# Side-chain replacements in a nanobody against a sulfotransferase domain protein

The target was a sulfotransferase domain-containing protein from a Gammaproteobacteria bacterium.

Target sequence: MFETLKEFNNIVISGPQRSGTRIAARIVVEDAKKIYIDEKDLNYHDFRLLEWYLDRGNVVIQCPGLCHLLHRITTSSTLIIMTIRPIEEILASEVRCWNDQSKLIELYKYGYSNGVISRIKYDFWNNHQKPILNERAREINYQSLERHPLFIKDRKNFRWDQTQ

Starting nanobody, numbered sequentially along the chain: QVQLQESGGGLVQAGGSLRLSCAASGNTYSIYVMGWYRQAPGKEREFVAAIINGRRPYYADSVKGRFTISRDNAKNTVYLQMNSLKPEDTAVYYCASILDGYWGQGTQVTVSS

Backbone model:
Amino acid sequence: MFETLKEFNNIVISGPQRSGTRIAARIVVEDAKKIYIDEKDLNYHDFRLLEWYLDRGNVVIQCPGLCHLLHRITTSSTLIIMTIRPIEEILASEVRCWNDQSKLIELYKYGYSNGVISRIKYDFWNNHQKPILNERAREINYQSLERHPLFIKDRKNFRWDQTQ
Amino acid sequence: QVQLQESGGGLVQAGGSLRLSCAASGNTYSIYVMGWYRQAPGKEREFVAAIINGRRPYYADSVKGRFTISRDNAKNTVYLQMNSLKPEDTAVYYCASILDGYWGQGTQVTVSS
Repeated sequence: MFETLKEFNNIVISGPQRSGTRIAARIVVEDAKKIYIDEKDLNYHDFRLLEWYLDRGNVVIQCPGLCHLLHRITTSSTLIIMTIRPIEEILASEVRCWNDQSKLIELYKYGYSNGVISRIKYDFWNNHQKPILNERAREINYQSLERHPLFIKDRKNFRWDQTQ
Repeated sequence: QVQLQESGGGLVQAGGSLRLSCAASGNTYSIYVMGWYRQAPGKEREFVAAIINGRRPYYADSVKGRFTISRDNAKNTVYLQMNSLKPEDTAVYYCASILDGYWGQGTQVTVSS
């Protein structure tokens, strides 16, 4: 992964809500040494702001609210990473975050779906978006993030760039 | 942008059937997944059914086996065939562009005992 990150000017990290996009972005930013753009900097869903930041270059962008629009990203030298998490784990995370503002936005926008919306987002990724993106598409399994030092509670002492 | 026009709601006896229709237009991602939600009085809106790329259906557990979603690709129209209706199915049913999170105006379905 780390050598691939150097090949691209921009990195976009997305996935269904609660699939680990924030922690994946934090890990990627530490290695890529690029400017971090959070979903709030995109007003959560603004694709035109996403394009604006990509045109400036040298960014890592975390944008779960745009995970169905990734195939529309045409800015050159942009790597697109989808976070993959079992639907059951996404559901468990949603239950724990009932009062979380991002959870409320998901319920308001999509209603209660018992994981069907996340399944649909992954179906669209696999069967429509990833084929279009081709070599620009990558996947990160959430379980692999759980083993990363930044995910493990000793974050203050993390030195992951030294393993290369 | 997506345009949604739904029809087919009404009053029906328990055990009866009803067919909802939704004519949809929009860009590729807006119409890739079309479906139905419903909201009963005093309850949160809930997922009912979706059809992916006109081929793969998904259903809520509460309607599985009784409801069938389908799509006429020539008309860009999504249908919800509702069989074996129960009083608990009484709700406003909304056509939805699932990936966008957009909703139609809703159509009332009332199932009497």

All structures and outcomes were computed by comparing predicted interfaces, and none was measured.

## Thr28→Ser, Tyr32→Phe, Ile52→Leu and Tyr58→Thr

With these replacements, the candidate was predicted to bind far more loosely than the reference (the best design so far, here the starting nanobody). Thr28 in CDR1 had only grazed the target's His128, whereas Tyr32 had rested against its Phe124 and His128. In CDR2, Ile52 had covered the target's Ile120 and Asp123, and Tyr58 its Val116 and Arg119. The candidate could not be placed reliably, so no single replacement could be blamed.

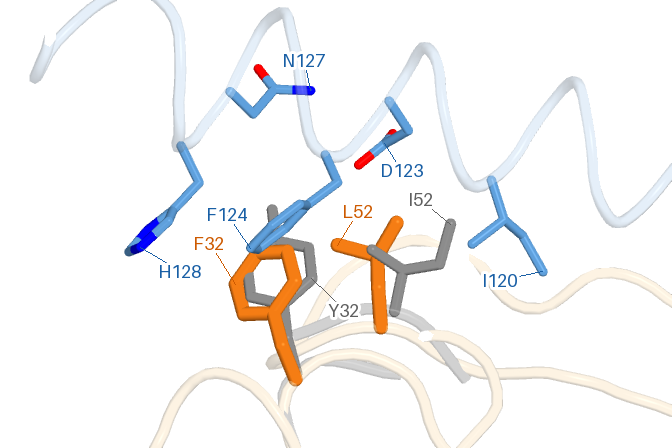
Tyr32→Phe and Ile52→Leu on the reference pose near target Ile120, Asp123, Phe124 and His128, with old side chains gray, new ones orange and target residues blue. Only one of the repeated predictions is pictured each time, with dashes for its possible hydrogen bonds; the text follows the consensus of the predictions, so the two can differ.

## Tyr29→Phe, Tyr32→Phe, Tyr58→Phe and Leu99→Ile

For this candidate, predicted affinity fell steeply, and no dependable pose emerged. Tyr29 had lain against the target's His68, Leu69, Arg72 and Phe124, and Leu99 in CDR3 against its His68, Ile120, Lys121 and Phe124. Although each replacement was conservative, together they removed three hydroxyls and moved a side-chain branch closer to the backbone, either of which may have disturbed the fit.

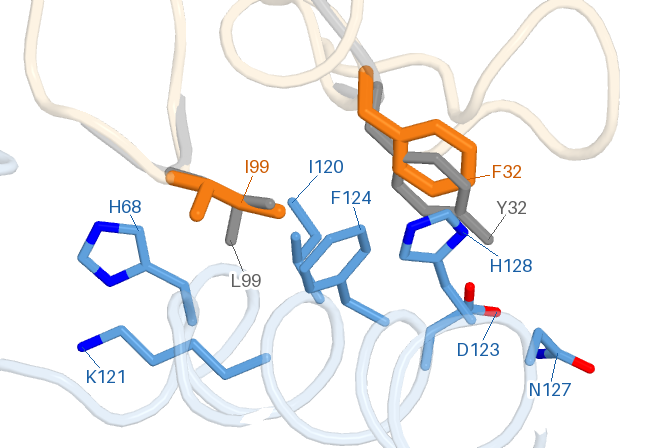
Leu99→Ile and Tyr32→Phe on the reference pose near target His68, Ile120, Lys121 and Phe124.

## Tyr29→Met and Ile98→Val

According to the model, this pair probably left recognition of the target intact, and the reference was unchanged. Met29 exchanged the tyrosine's contacts for the target's His71, suggesting that a ring was dispensable there. Val98 in CDR3, like the isoleucine, only brushed the target, while framework Phe47 gained contact with the target's Ile117.

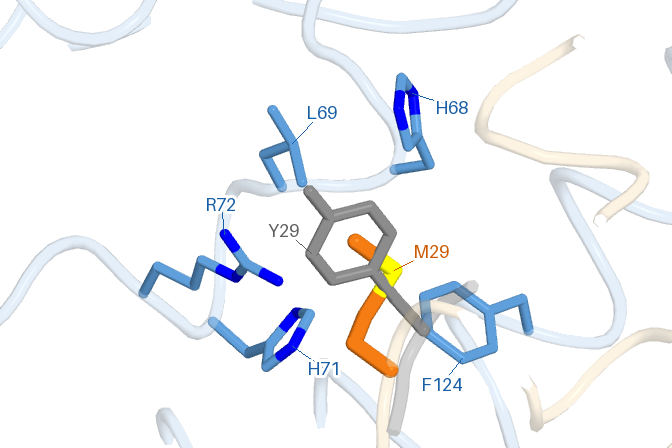
Tyr29→Met beside target His68, Leu69, His71, Arg72 and Phe124.

## Thr28→Ile, Tyr29→Glu, Ser30→Asp and Arg55→Gln

The model suggested that these replacements left affinity higher than before, and all four were carried forward. Ser30 had made no steady contact, but Asp30 formed a salt bridge with the target's Arg72. Ile28, Glu29 and Gln55 held no lasting contacts, so the packing of Tyr29 was given up. A more negative CDR1 plausibly suited the arginine, although no replacement was tested alone.

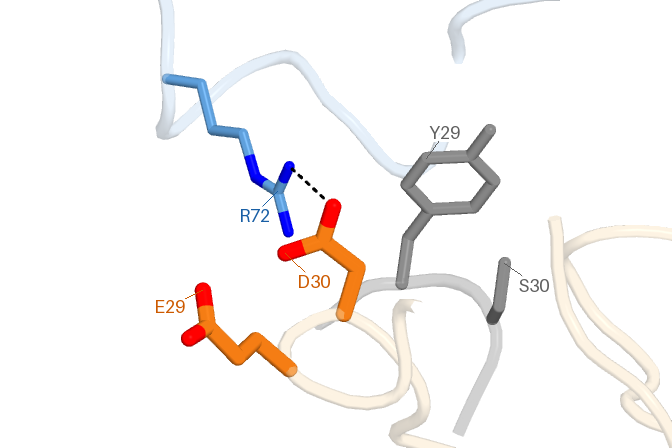
Tyr29→Glu and Ser30→Asp near target Arg72, with the old binder laid onto the new pose.

## Tyr32→Thr, Ile98→Met, Leu99→Asp and Gly101→Leu

This candidate was predicted to bind more loosely than the reference. Thr32 lost the tyrosine's contacts, and Asp99 traded the leucine's packing and its backbone hydrogen bond to the target's His68 for a salt bridge with the target's Lys121. Met98 settled against the target's Ile117, while Leu101 found no steady partner. The pose shifted, and the new charge pair apparently did not compensate for the lost nonpolar contact.

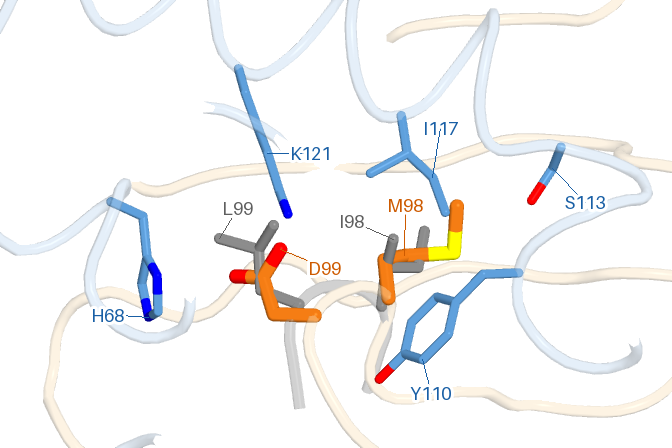
Leu99→Asp and Ile98→Met near target His68, Ile117 and Lys121, with the old binder laid onto the new pose.

## Ile98→His and Leu99→Thr

With this pair, computed affinity dropped far below that of the reference, and the binder's position became uncertain. Ile98 had skimmed the target's Ile117 and Ile120, and Leu99 had packed extensively nearby. Two polar side chains were probably ill suited to this largely hydrophobic patch.

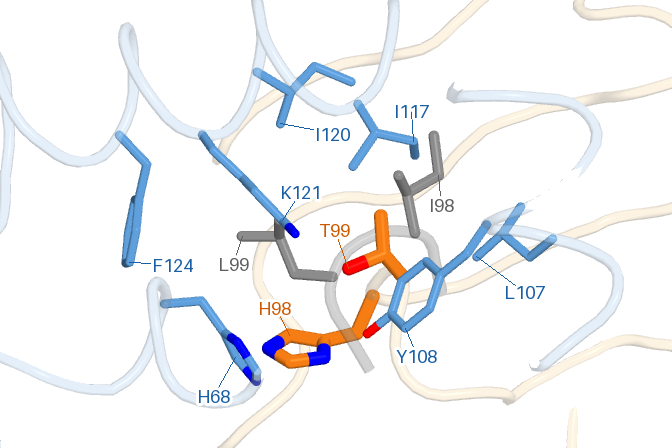
Leu99→Thr and Ile98→His on the reference pose near target His68, Ile117, Ile120 and Phe124.

## Tyr32→Ser and Ile98→Phe

In the model, these replacements probably impaired recognition of the target. Ser32 kept contact with the target's Phe124 but lost His128, while Phe98 pressed against the target's Ile117 and Ile120, which the isoleucine had scarcely reached. The pose shifted, so added bulk at 98 may have displaced the binder, or the missing ring at 32 may have loosened it.

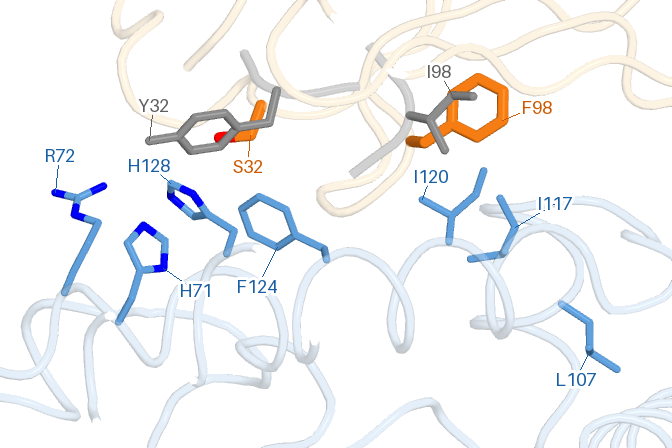
Ile98→Phe and Tyr32→Ser beside target Ile117, Ile120, Phe124 and His128.

## Ser97→Ile and Gly101→Lys

The model indicated that this CDR3 pair left affinity about where it was, and neither replacement was retained. Neither original residue had engaged the target steadily, nor did Ile97. Lys101 approached the like charge of the target's Lys109 without an evident net penalty, perhaps because a flexible lysine can turn toward solvent.

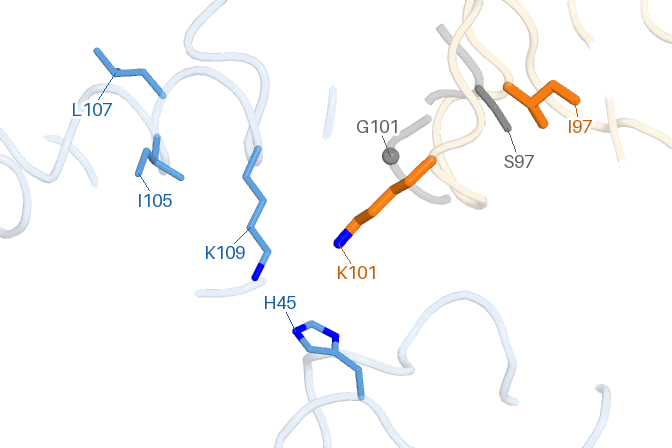
Gly101→Lys and Ser97→Ile near target His45, Ile105, Leu107 and Lys109.

## Ile52→Val, Arg56→Lys, Tyr58→Leu and Ile98→Leu

This candidate was expected to bind much more weakly, and it adopted no reliable pose. In the reference, the three CDR2 residues had converged on the target's Asp123: Ile52 by packing, Arg56 by a salt bridge and Tyr58 by a hydrogen bond. Leucine cannot donate that side-chain bond, and lysine offers fewer donors than arginine, so this cluster may have unravelled. The part played by Leu98 remained unclear.

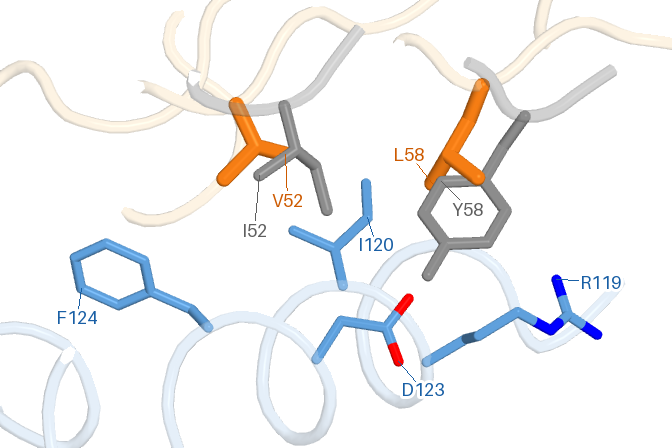
Tyr58→Leu and Ile52→Val near target Arg119, Ile120, Asp123 and Phe124.

## Asp30→Gln and Leu99→Val

For these replacements, predicted affinity fell sharply, with no trustworthy pose. Gln30 removed the charge that had paired with the target's Arg72, and Val99 shortened the side chain that had reached its His68, Ile120, Lys121 and Phe124. Isoleucine, threonine and valine at 99 had now each accompanied a large predicted loss, hinting that branching next to the backbone fitted poorly.

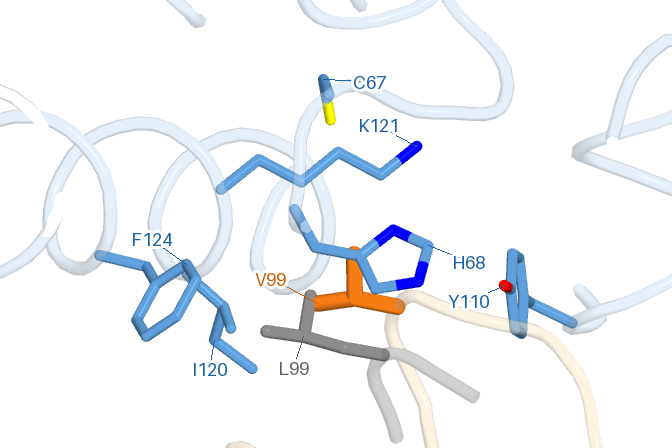
Leu99→Val beside target His68, Ile120, Lys121 and Phe124.

## Asn53→Asp and Ile98→Val

By the model's estimate, this pair probably enhanced recognition, and the candidate became the reference. Asn53 in CDR2 had lacked a steady partner, whereas Asp53 lay against the target's His128 and hydrogen-bonded to it, as suits a carboxylate beside an imidazole. Val98 only grazed the target's Ile117, and the binder's Asp100 gained a hydrogen bond to the target's His68. Since Val98 had earlier appeared in a neutral candidate, Asp53 seemed the likelier contributor, though it was not isolated.

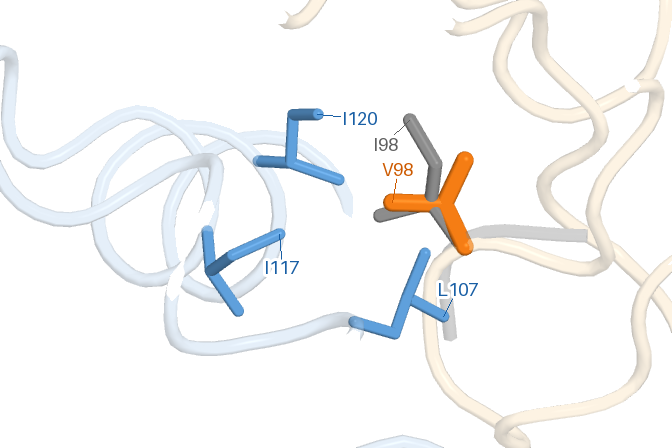
Ile98→Val beside target Leu107, Ile117 and Ile120.

## Asp30→Glu and Val98→Leu

The model suggested that these lengthened side chains left affinity lower than before. Glu30 preserved the salt bridge to the target's Arg72, and Leu98 touched its Tyr110, Ile117 and Ile120 only lightly. Elsewhere, the binder's Gln55 gained a hydrogen bond to the target's Asn127, but Ile52 lost its packing on the target's Ile120 and Asp123. That loss may have outweighed the new bond.

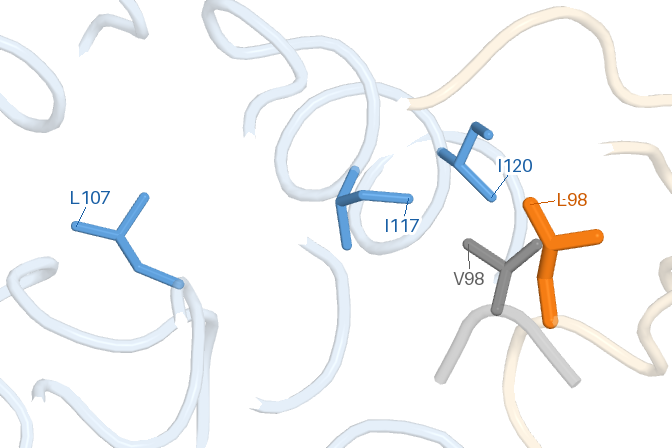
Val98→Leu beside target Leu107, Ile117 and Ile120.

## Tyr32→Gly and Leu99→Asn

With this pair, the binder was predicted to hold the target more loosely. Gly32 gave up a hydrogen bond to the target's His71 and packing on its His71, Phe124 and His128. Asn99 hydrogen-bonded to the target's His68, Lys121 and Gly65 backbone, but no longer reached Ile120. The pose shifted: the binder's Asp53 paired with the target's Arg72, and framework Tyr37 came away from the target's Tyr110. Again, new polar contacts seemed a poor substitute for packing.

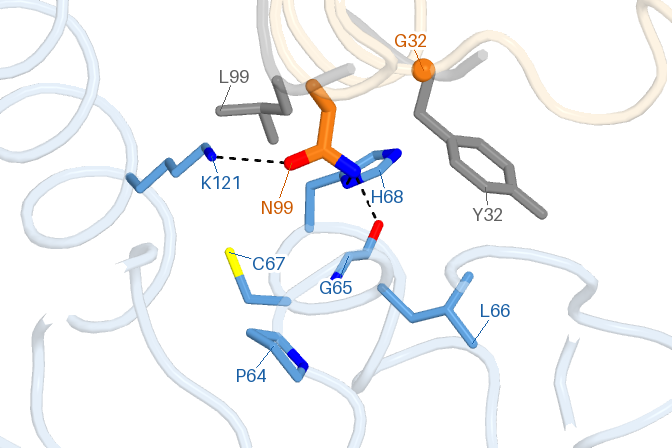
Leu99→Asn and Tyr32→Gly near target Gly65, His68 and Lys121, with the old binder laid onto the new pose.

## Pro57→Lys and Tyr58→His

For this CDR2 candidate, predicted affinity rose, and both replacements were carried forward. His58 kept the tyrosine's packing on the target's Arg119, Ile120 and Asp123 and hydrogen-bonded to Asp123, a bond the tyrosine had made in only some designs. Lys57, like the proline, had no steady contact. The binder's Val33 switched from the target's Ile120 to Phe124, while its Asp30 salt bridge and Asp100 hydrogen bond disappeared. The contacts thus explained the gain only partly, and a change in loop flexibility may have contributed.

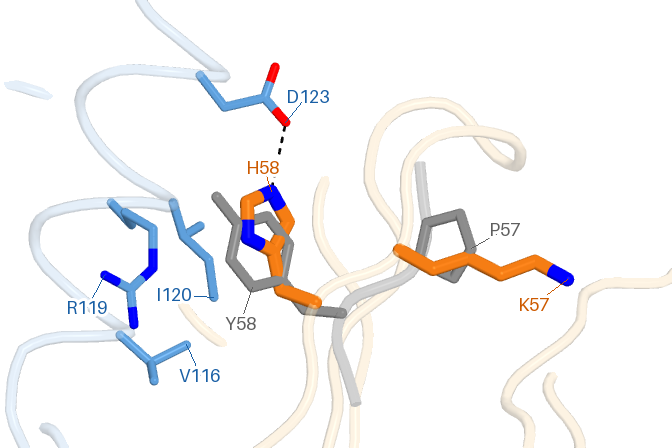
Tyr58→His and Pro57→Lys near target Val116, Arg119, Ile120 and Asp123.

## Asp30→Tyr and Leu99→Tyr

According to the model, these replacements probably impaired recognition severely, leaving no credible pose. Asp30 had retained a backbone hydrogen bond to the target's Arg72, and Leu99 had sat among its His68, Ile120 and Lys121. A tyrosine may have been too bulky for either site.

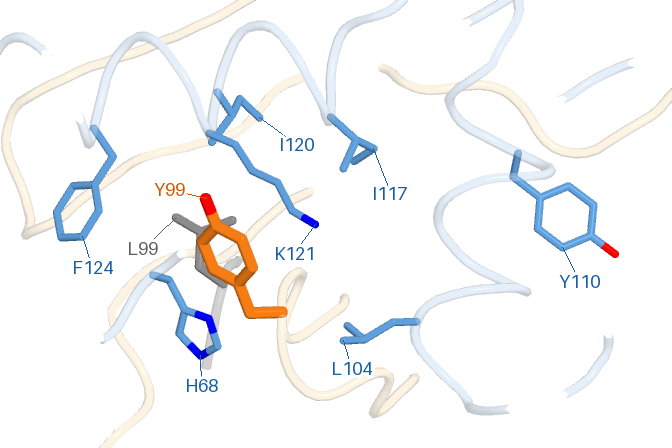
Leu99→Tyr on the reference pose near target His68, Ile120, Lys121 and Phe124.

## The resulting design and the target's preferences

The best design overall carried Thr28→Ile, Tyr29→Glu, Ser30→Asp, Asn53→Asp, Arg55→Gln, Pro57→Lys, Tyr58→His and Ile98→Val. It was predicted to bind far better than the starting nanobody, with a confidently modelled interface.

Final sequence: QVQLQESGGGLVQAGGSLRLSCAASGNIEDIYVMGWYRQAPGKEREFVAAIIDGQRKHYADSVKGRFTISRDNAKNTVYLQMNSLKPEDTAVYYCASVLDGYWGQGTQVTVSS

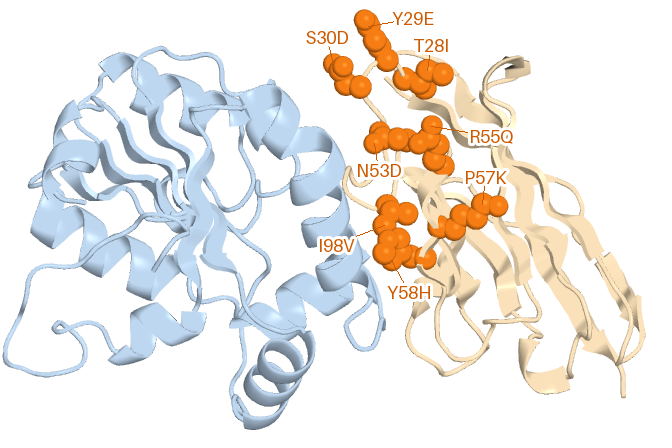
The whole final complex, with the target pale blue, the binder pale orange and side chains that differ from the start as orange spheres.

The predictions favored a binder that covered the target's helical surface from Val116 to His128, along with His68, His71 and Arg72. Framework Arg45 and Phe47 formed backbone hydrogen bonds to the target's Tyr112, and Tyr37 rested on its Tyr110; these binder residues were never varied.

Because replacements came in groups, the preferences at single positions were inferred. The predictions favored leucine at binder position 99 and tyrosine at 32, as every candidate altering either fared worse. Around the target's Asp123, they favored Ile52 for packing, Arg56 for charge and a hydrogen-bonding ring at 58, particularly histidine. They also favored aspartate at 53, facing the target's His128, and at 30, near its Arg72, although that salt bridge proved dispensable. Valine sufficed at 98, and position 29 did not need a ring.

The changes to avoid, on these predictions, were enlarging position 98, reshaping Leu99, shrinking Tyr32, removing hydrogen-bond donors near the target's Asp123, and trading the packing at 32 and 99 for polar contacts.